Student: The target is a DUF6984 domain-containing protein from Hymenobacteraceae: MTKRPIKEQELNLVKHLLQLTSKLNFDLTKFTTVIELEDGGMGSIRFINNKPARVYGTDLVQVEYIDEDKVPVLITVTIGNHQELFELEFWKVDFGKLLRNPNPSEITIKN

The starting nanobody, numbered sequentially along its chain, is: QVQLQESGGGSVQAGGSLKLSCAASGRFSDDTQIGWFRQAPGQDREFVATILGLTNTYYADSVKGRFTISRDNAKNTGYLQMNSLKPEDTAVYYCAAKEYIDRNRGVVETYWGQGTQVTVSS

Co-folded model of the target and the binder:
């Protein structure tokens, strides 16, 4: 798995989603390195830190985006077992690849 | 590797019903997404329906209100109930499953069945 800097569009999306919850505050200046998940091109990323034995903990916020092909994509910010930002997950419901990264204005609250 | 086998296809008159099954060789987890796709001759495979978890469903507009997807994890089987069938529903129907195979590494895999023919005559 290849580490890379978080893209500005990814960071802006995470900021937006965290503001929707207003439940937790994270210092996003500390979440600058990510890996791309082997998720079949859906575009999910994991935030990298040096904590040992990291695993998925829980979902923090989930929203919906309608991709260019009119297919829903579930977008989730997750928390790991050390109570840290874990992943920005994209899950396209028709098993397809993410066609375009969403802007915050394109997000709807999942009820 | 999980293998998927569809069954329940066949021929039916327009307005009729069929129920497709998708049996898995391995265990479906609650996190496994099950989907149905179809492909008519000379056309691209198109999305029909999917279920995430036990109750979160999505349908193509062309089948909404007529088709119902469900699953029975105890039997490792997904289902597609197809009602009010039309000739344009004629296609090979494929079951698919998508899941994390290594959640700690974030590895997702997609598995496909071999397909079952559905023919709807006028």
């Amino acid at each position: 798995m290849t580490k890379r800097p978080i893209k500005e569009q990814e960071l802006n999306l995470v900021k937006h989603l965290l503001q929707l919850t207003s439940k937790l505050n994270f210092d996003l200046t500390k979440f600058t390195t990510v890996i791309e998940l082997e998720d079949g091109g859906m575009g999910s990323i994991r935030f990298i830190n040096n904590k040992p034995a990291r695993v998925y903990g829980t979902d923090l916020v989930q929203v919906e985006y309608i991709d260019e092909d009119k297919v829903p994509v579930l977008i989730t910010v997750t928390i790991g077992n050390h109570q840290e930002l874990f992943e920005l997950e994209f899950w396209k419901v028709d098993f397809g690849k993410l066609l375009r990264n969403p802007n915050p204005s394109e997000i709807t609250i999942k009820n | 590797q999980v293998q998927l086998q569809e069954s329940g296809g066949g021929s039916v008159q327009a307005g009729g019903s069929l129920k497709l099954s998708c049996a898995a060789s391995g265990r479906f987890s609650d996190d496994t997404q099950i989907g149905w796709f179809r492909q008519a001759p000379g056309q691209d495979r198109e999305f029909v329906a999917t279920i995430l978890g036990l109750t979160n469903t999505y349908y193509a507009d062309s089948v909404k209100g007529r088709f119902t997807i469900s699953r029975d994890n105890a039997k490792n089987t997904g289902y597609l109930q197809m009602n009010s069938l039309k000739p344009e529903d004629t296609a090979v129907y494929y079951c698919a499953a998508k899941e994390y195979i290594d959640r700690n590494r974030g590895v997702v895999e997609t598995y496909w069945g071999q397909g079952t023919q559905v023919t709807v005559s006028s």

Tutor: All structures and binding changes here are computed predictions, not measurements.

Student: The first candidate is G35→I in CDR1, where glycine only grazes the target's F95. What happens?

Tutor: It is predicted to be severely damaging. No reliable pose emerges, possibly because there is no room for a branched side chain. The starting sequence remains the working design.

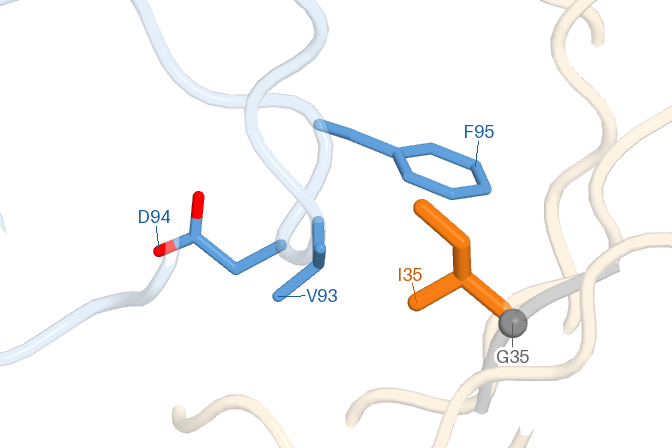
G35→I overlaid on the earlier pose near target V93, D94 and F95, with the old side chain gray, the new one orange and target residues blue. Only one of the repeated predictions is pictured each time, with dashes for its possible hydrogen bonds; the text goes by what most predictions agree on, which may be fewer bonds.

Student: T110 in CDR3 rests against the target's F95. What about T110→L?

Tutor: That comes out behind in the prediction. Leucine touches the same ring, so the contacts don't explain the loss.

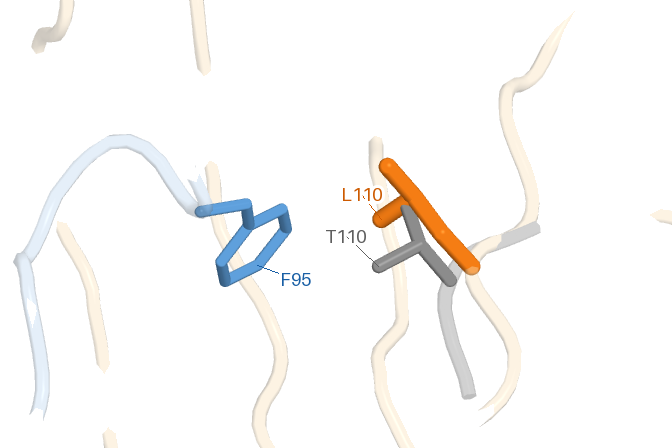
T110→L beside target F95.

Student: And G35→N, replacing that glycine near the target's F95 with something polar?

Tutor: It is computed to be unfavorable, although asparagine meets F95 and hydrogen-bonds to the target's V93 backbone. Crowding, or the cost of burying an amide, may outweigh those gains.

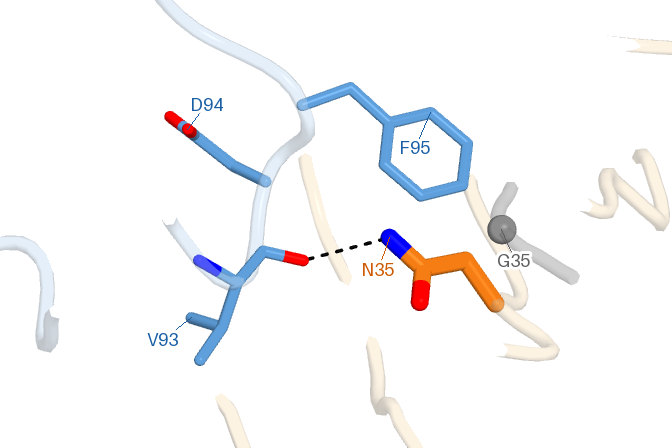
G35→N with target V93, D94 and F95.

Student: V108 in CDR3 pairs its backbone with the target's E38 and leans on D39 and W91. How does V108→L fare?

Tutor: It is predicted to be tolerated, with essentially no change, so valine stays. Leucine keeps the same partners, and backbone pairing probably cares little which of these side chains is attached.

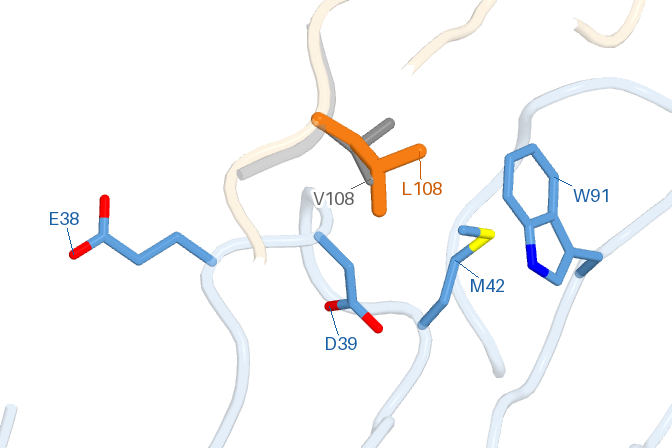
V108→L with target E38, D39, M42 and W91.

Student: Y58 in CDR2 lies against the target's P72 and V93. What does Y58→R do?

Tutor: It is predicted to diminish binding. Arginine forms a salt bridge with the target's E64 and reaches L74 and K110, but leaves P72 and V93. The pose shifts, and binder Q33 loses its hold on target V93 and F95. The charge pair seems a poor trade for the ring's fit.

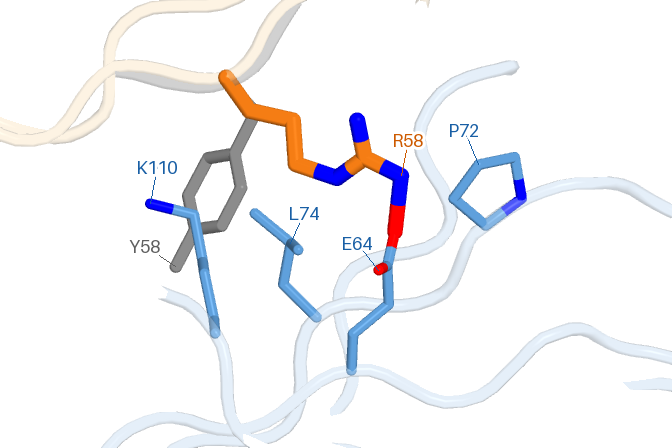
Y58→R near target E64, P72, L74 and K110, with the old binder overlaid on the new pose.

Student: L52 in CDR2 brushes the target's L74, W91 and V93. How about L52→E?

Tutor: The prediction puts it behind. Glutamate keeps only a faint contact with L74, and a charge likely suits this hydrophobic patch poorly.

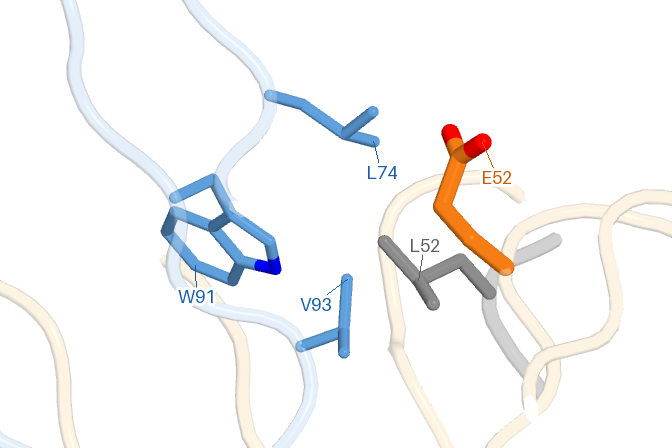
L52→E with target L74, W91 and V93.

Student: K98 in CDR3 lies against the target's M42, W91 and F95 and hydrogen-bonds to the K92 backbone. What about K98→R?

Tutor: This replacement is predicted to boost binding and enters the working design. Arginine keeps those contacts and adds a hydrogen bond to the target's F95 backbone. Its broad guanidinium tip can probably bridge backbone oxygens that lysine cannot reach together.

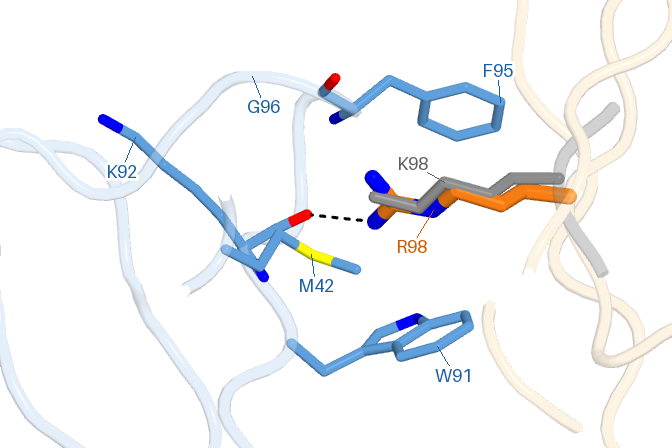
K98→R with target M42, W91, K92, F95 and G96.

Student: Y100 in CDR3 hydrogen-bonds to the target's E89 and touches W91. And Y100→V?

Tutor: It comes out far behind in the prediction. Valine still meets W91 but cannot bond to E89. Binder Q33 also loses its hydrogen bond to W91, and binder R103 its salt bridge to target E87, suggesting that tyrosine supports its neighbors.

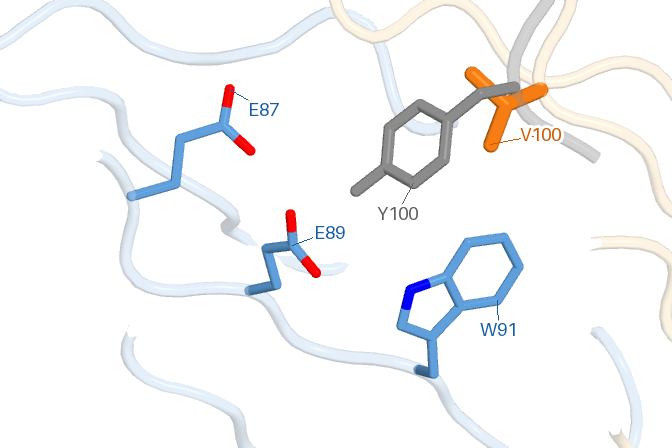
Y100→V with target E87, E89 and W91.

Student: V107 in CDR3 makes only light contact with the target's E38. What does V107→Y give?

Tutor: A result computed to be unfavorable. Tyrosine lies against the target's M1 and E38, and binder R103 gains a salt bridge to target E89, so the contacts leave the drop unexplained.

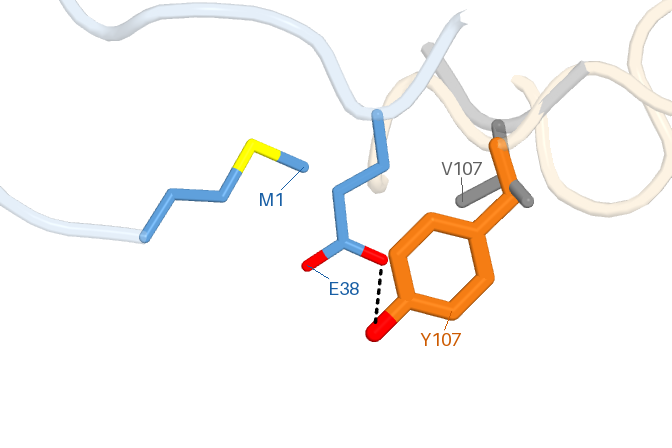
V107→Y with target M1 and E38.

Student: R98 now sits among the target's M42, W91 and F95, bonding to the K92 and F95 backbones. What about R98→H?

Tutor: That is predicted to be highly damaging. Histidine keeps the hydrophobic neighbors but loses the backbone hydrogen bonds, probably because it is too short.

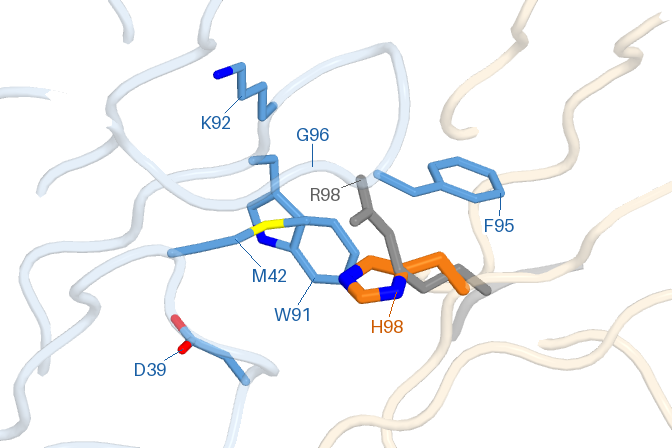
R98→H with target D39, M42, W91, K92, F95 and G96.

Student: How does G35→F fare, where glycine just skims the target's F95?

Tutor: It falls far behind in the prediction, without a credible pose. Together with isoleucine and asparagine, this suggests that the target's F95 needs the space glycine leaves.

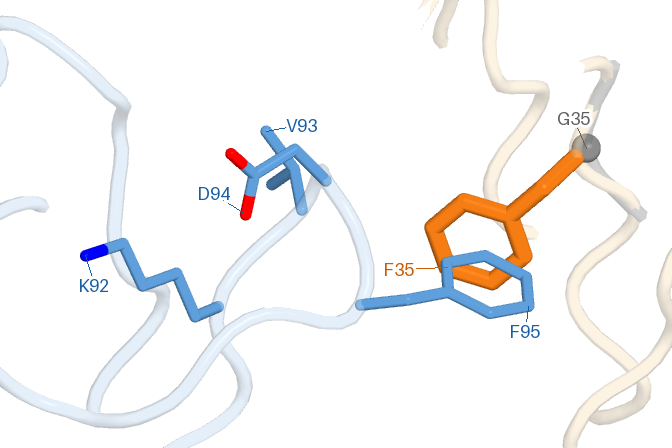
G35→F overlaid on the earlier pose near target K92, V93, D94 and F95.

Student: In the working design, L52 touches the target's W91 and V93. What about L52→I?

Tutor: It is predicted to be advantageous and is carried forward. Isoleucine settles against the target's L74 and W91. Binder F47 picks up target V93, binder N56 reaches L74, and binder Q33 trades its hydrogen bond with W91 for one with the target's K92 backbone. The different branching may seat this hydrophobic patch better.

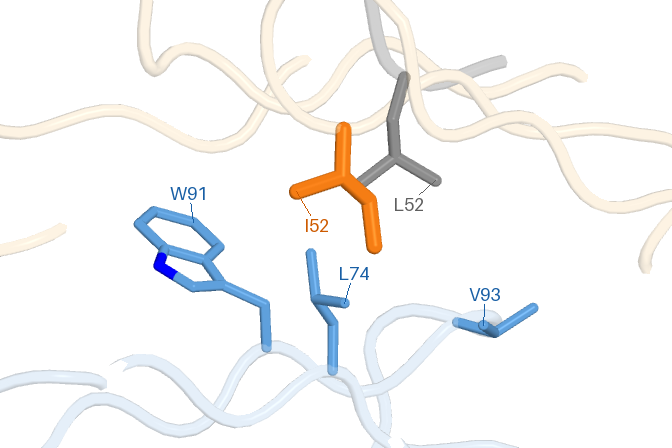
L52→I with target L74, W91 and V93.

Student: R105 in CDR3 rests on the target's M1. And R105→S?

Tutor: It comes out ahead in the prediction and joins the working design. Serine only grazes the target's M1 and R46. Elsewhere, binder Y58 gains a hydrogen bond to target E64 and binder N104 meets target V55, while binder R103 loses its backbone bond to R46. Removing a bulky positive group near R46 may help the loop settle.

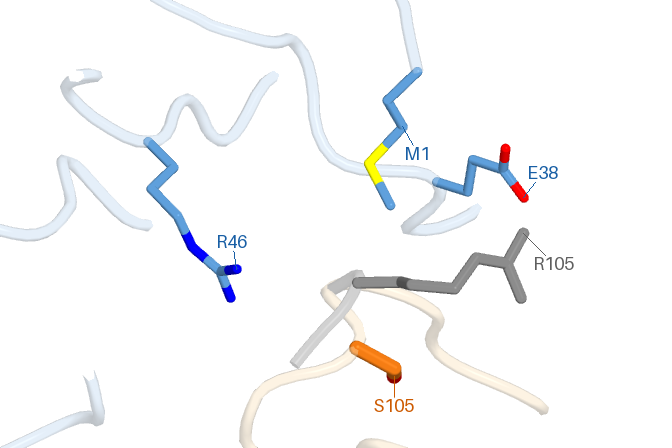
R105→S with target M1, E38 and R46.

Student: What does Y100→M do to the tyrosine's contacts with the target's E89 and W91?

Tutor: It is computed to be strongly unfavorable. Methionine hardly reaches either residue. As with valine, the E89 hydrogen bond disappears, so hydrophobicity alone seems insufficient.

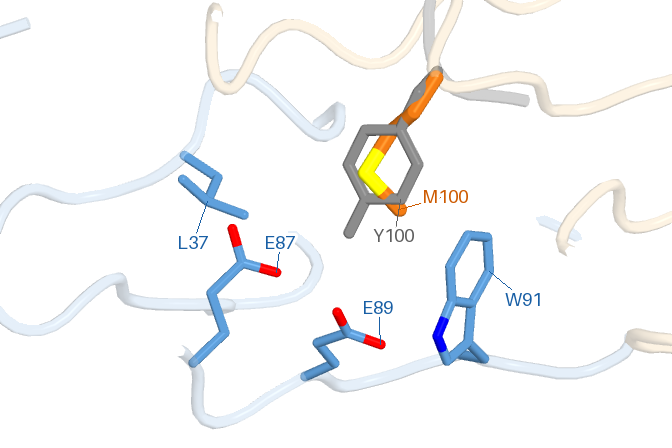
Y100→M with target L37, E87, E89 and W91.

Student: Y58 now bonds to the target's E64 as well as touching P72 and V93. How about Y58→Q?

Tutor: The prediction has it behind. Glutamine keeps P72 and V93 but loses E64, and binder I52 slips off target W91. A flexible amide apparently cannot stand in for a ring with a hydroxyl.

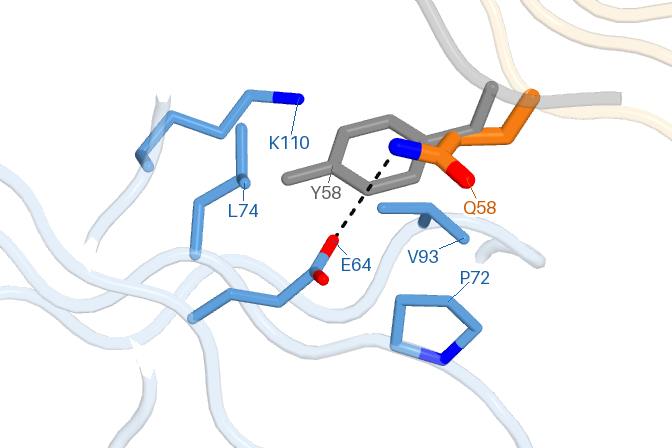
Y58→Q with target E64, P72, L74, V93 and K110.

Student: And R98→L, replacing the arginine that touches the target's M42, W91 and F95 and bonds to its backbone?

Tutor: That is predicted to diminish binding. Leucine keeps the hydrophobic contacts, but its side chain cannot hydrogen-bond, and binder Y100 loses target E89 and W91. Filling the site is probably only part of arginine's job.

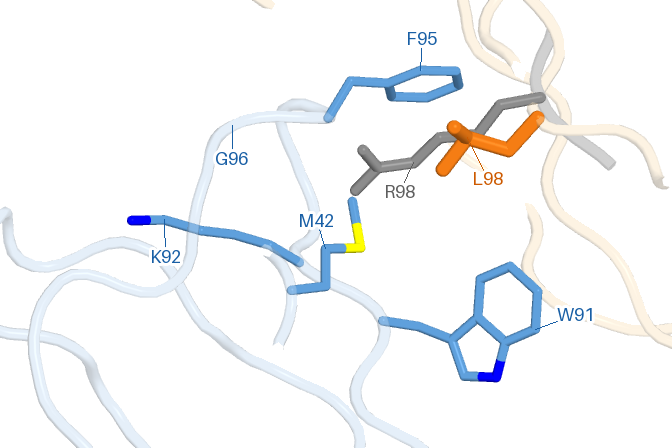
R98→L with target M42, W91, K92, F95 and G96.

Student: What about Y58→L, at the tyrosine spanning the target's E64, P72 and V93?

Tutor: It is predicted to be very damaging. Leucine touches the target's E64, P72, L74 and K110, but loses V93 and the E64 hydrogen bond. Of the residues tried, only tyrosine combines a polar link to E64 with contact to P72 and V93, which may explain its lead.

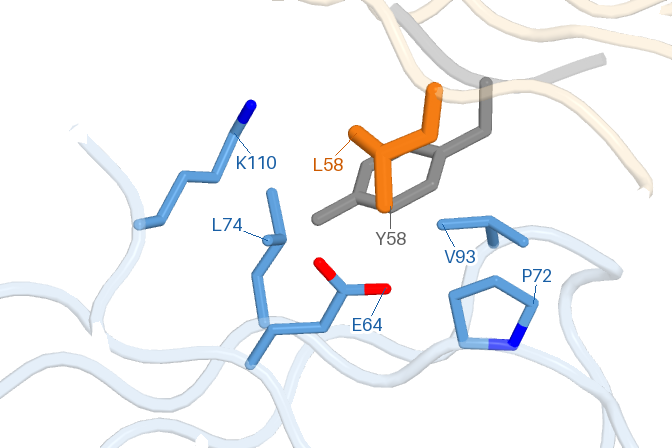
Y58→L with target E64, P72, L74, V93 and K110.

Student: R98 lies by the target's M42, W91 and F95, bonded to the backbone there. How does R98→W fare?

Tutor: It is computed to be heavily unfavorable. The nanobody takes a different pose, with tryptophan against the target's D94 and F95. The rigid ring likely cannot fit where a slender chain does.

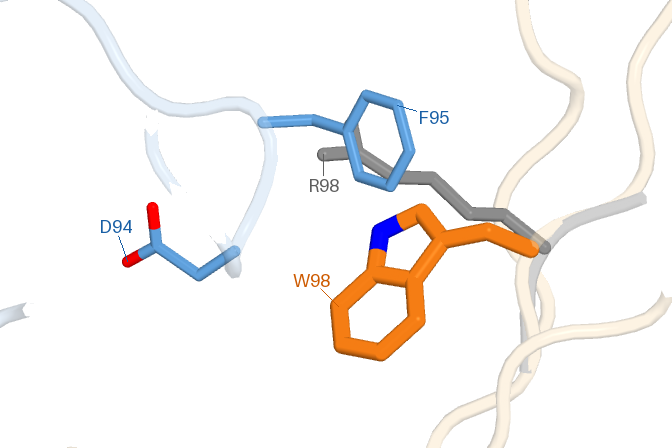
R98→W near target D94 and F95, with the old binder overlaid on the new pose.

Student: Which design is best overall?

Tutor: The one combining K98→R, L52→I and R105→S. It comes out far ahead of the start in the prediction, with a confidently modelled interface: QVQLQESGGGSVQAGGSLKLSCAASGRFSDDTQIGWFRQAPGQDREFVATIIGLTNTYYADSVKGRFTISRDNAKNTGYLQMNSLKPEDTAVYYCAAREYIDRNSGVVETYWGQGTQVTVSS

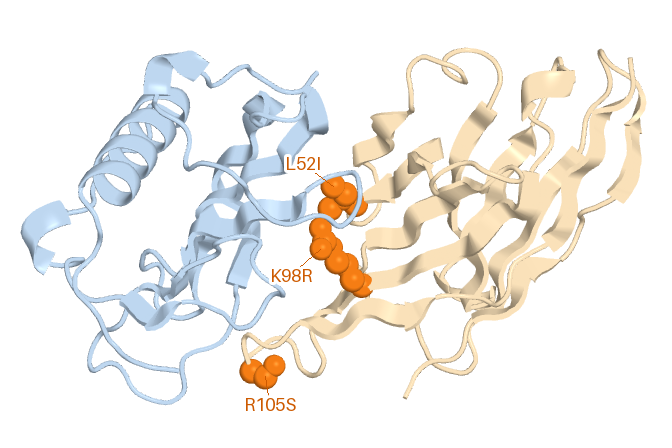
The final complex, with the target pale blue, the binder pale orange and side chains differing from the start as orange spheres.

Student: So what does this target want from a binder?

Tutor: The predictions favor a close fit around the target's W91, V93 and F95, supported by binder Q33, F37 and F47. On the binder, they favor arginine at 98 to combine hydrophobic contact with backbone hydrogen bonds, and tyrosines at 58 and 100 to bond with the target's E64 and E89. Isoleucine suits 52, serine suits 105, and either valine or leucine at 108 preserves the backbone pairing with target E38.

They disfavor adding a side chain at 35, a negative charge at 52, rings or leucine at 98, and bulkier residues at 107 or 110. Extra contacts alone do not guarantee better predicted binding.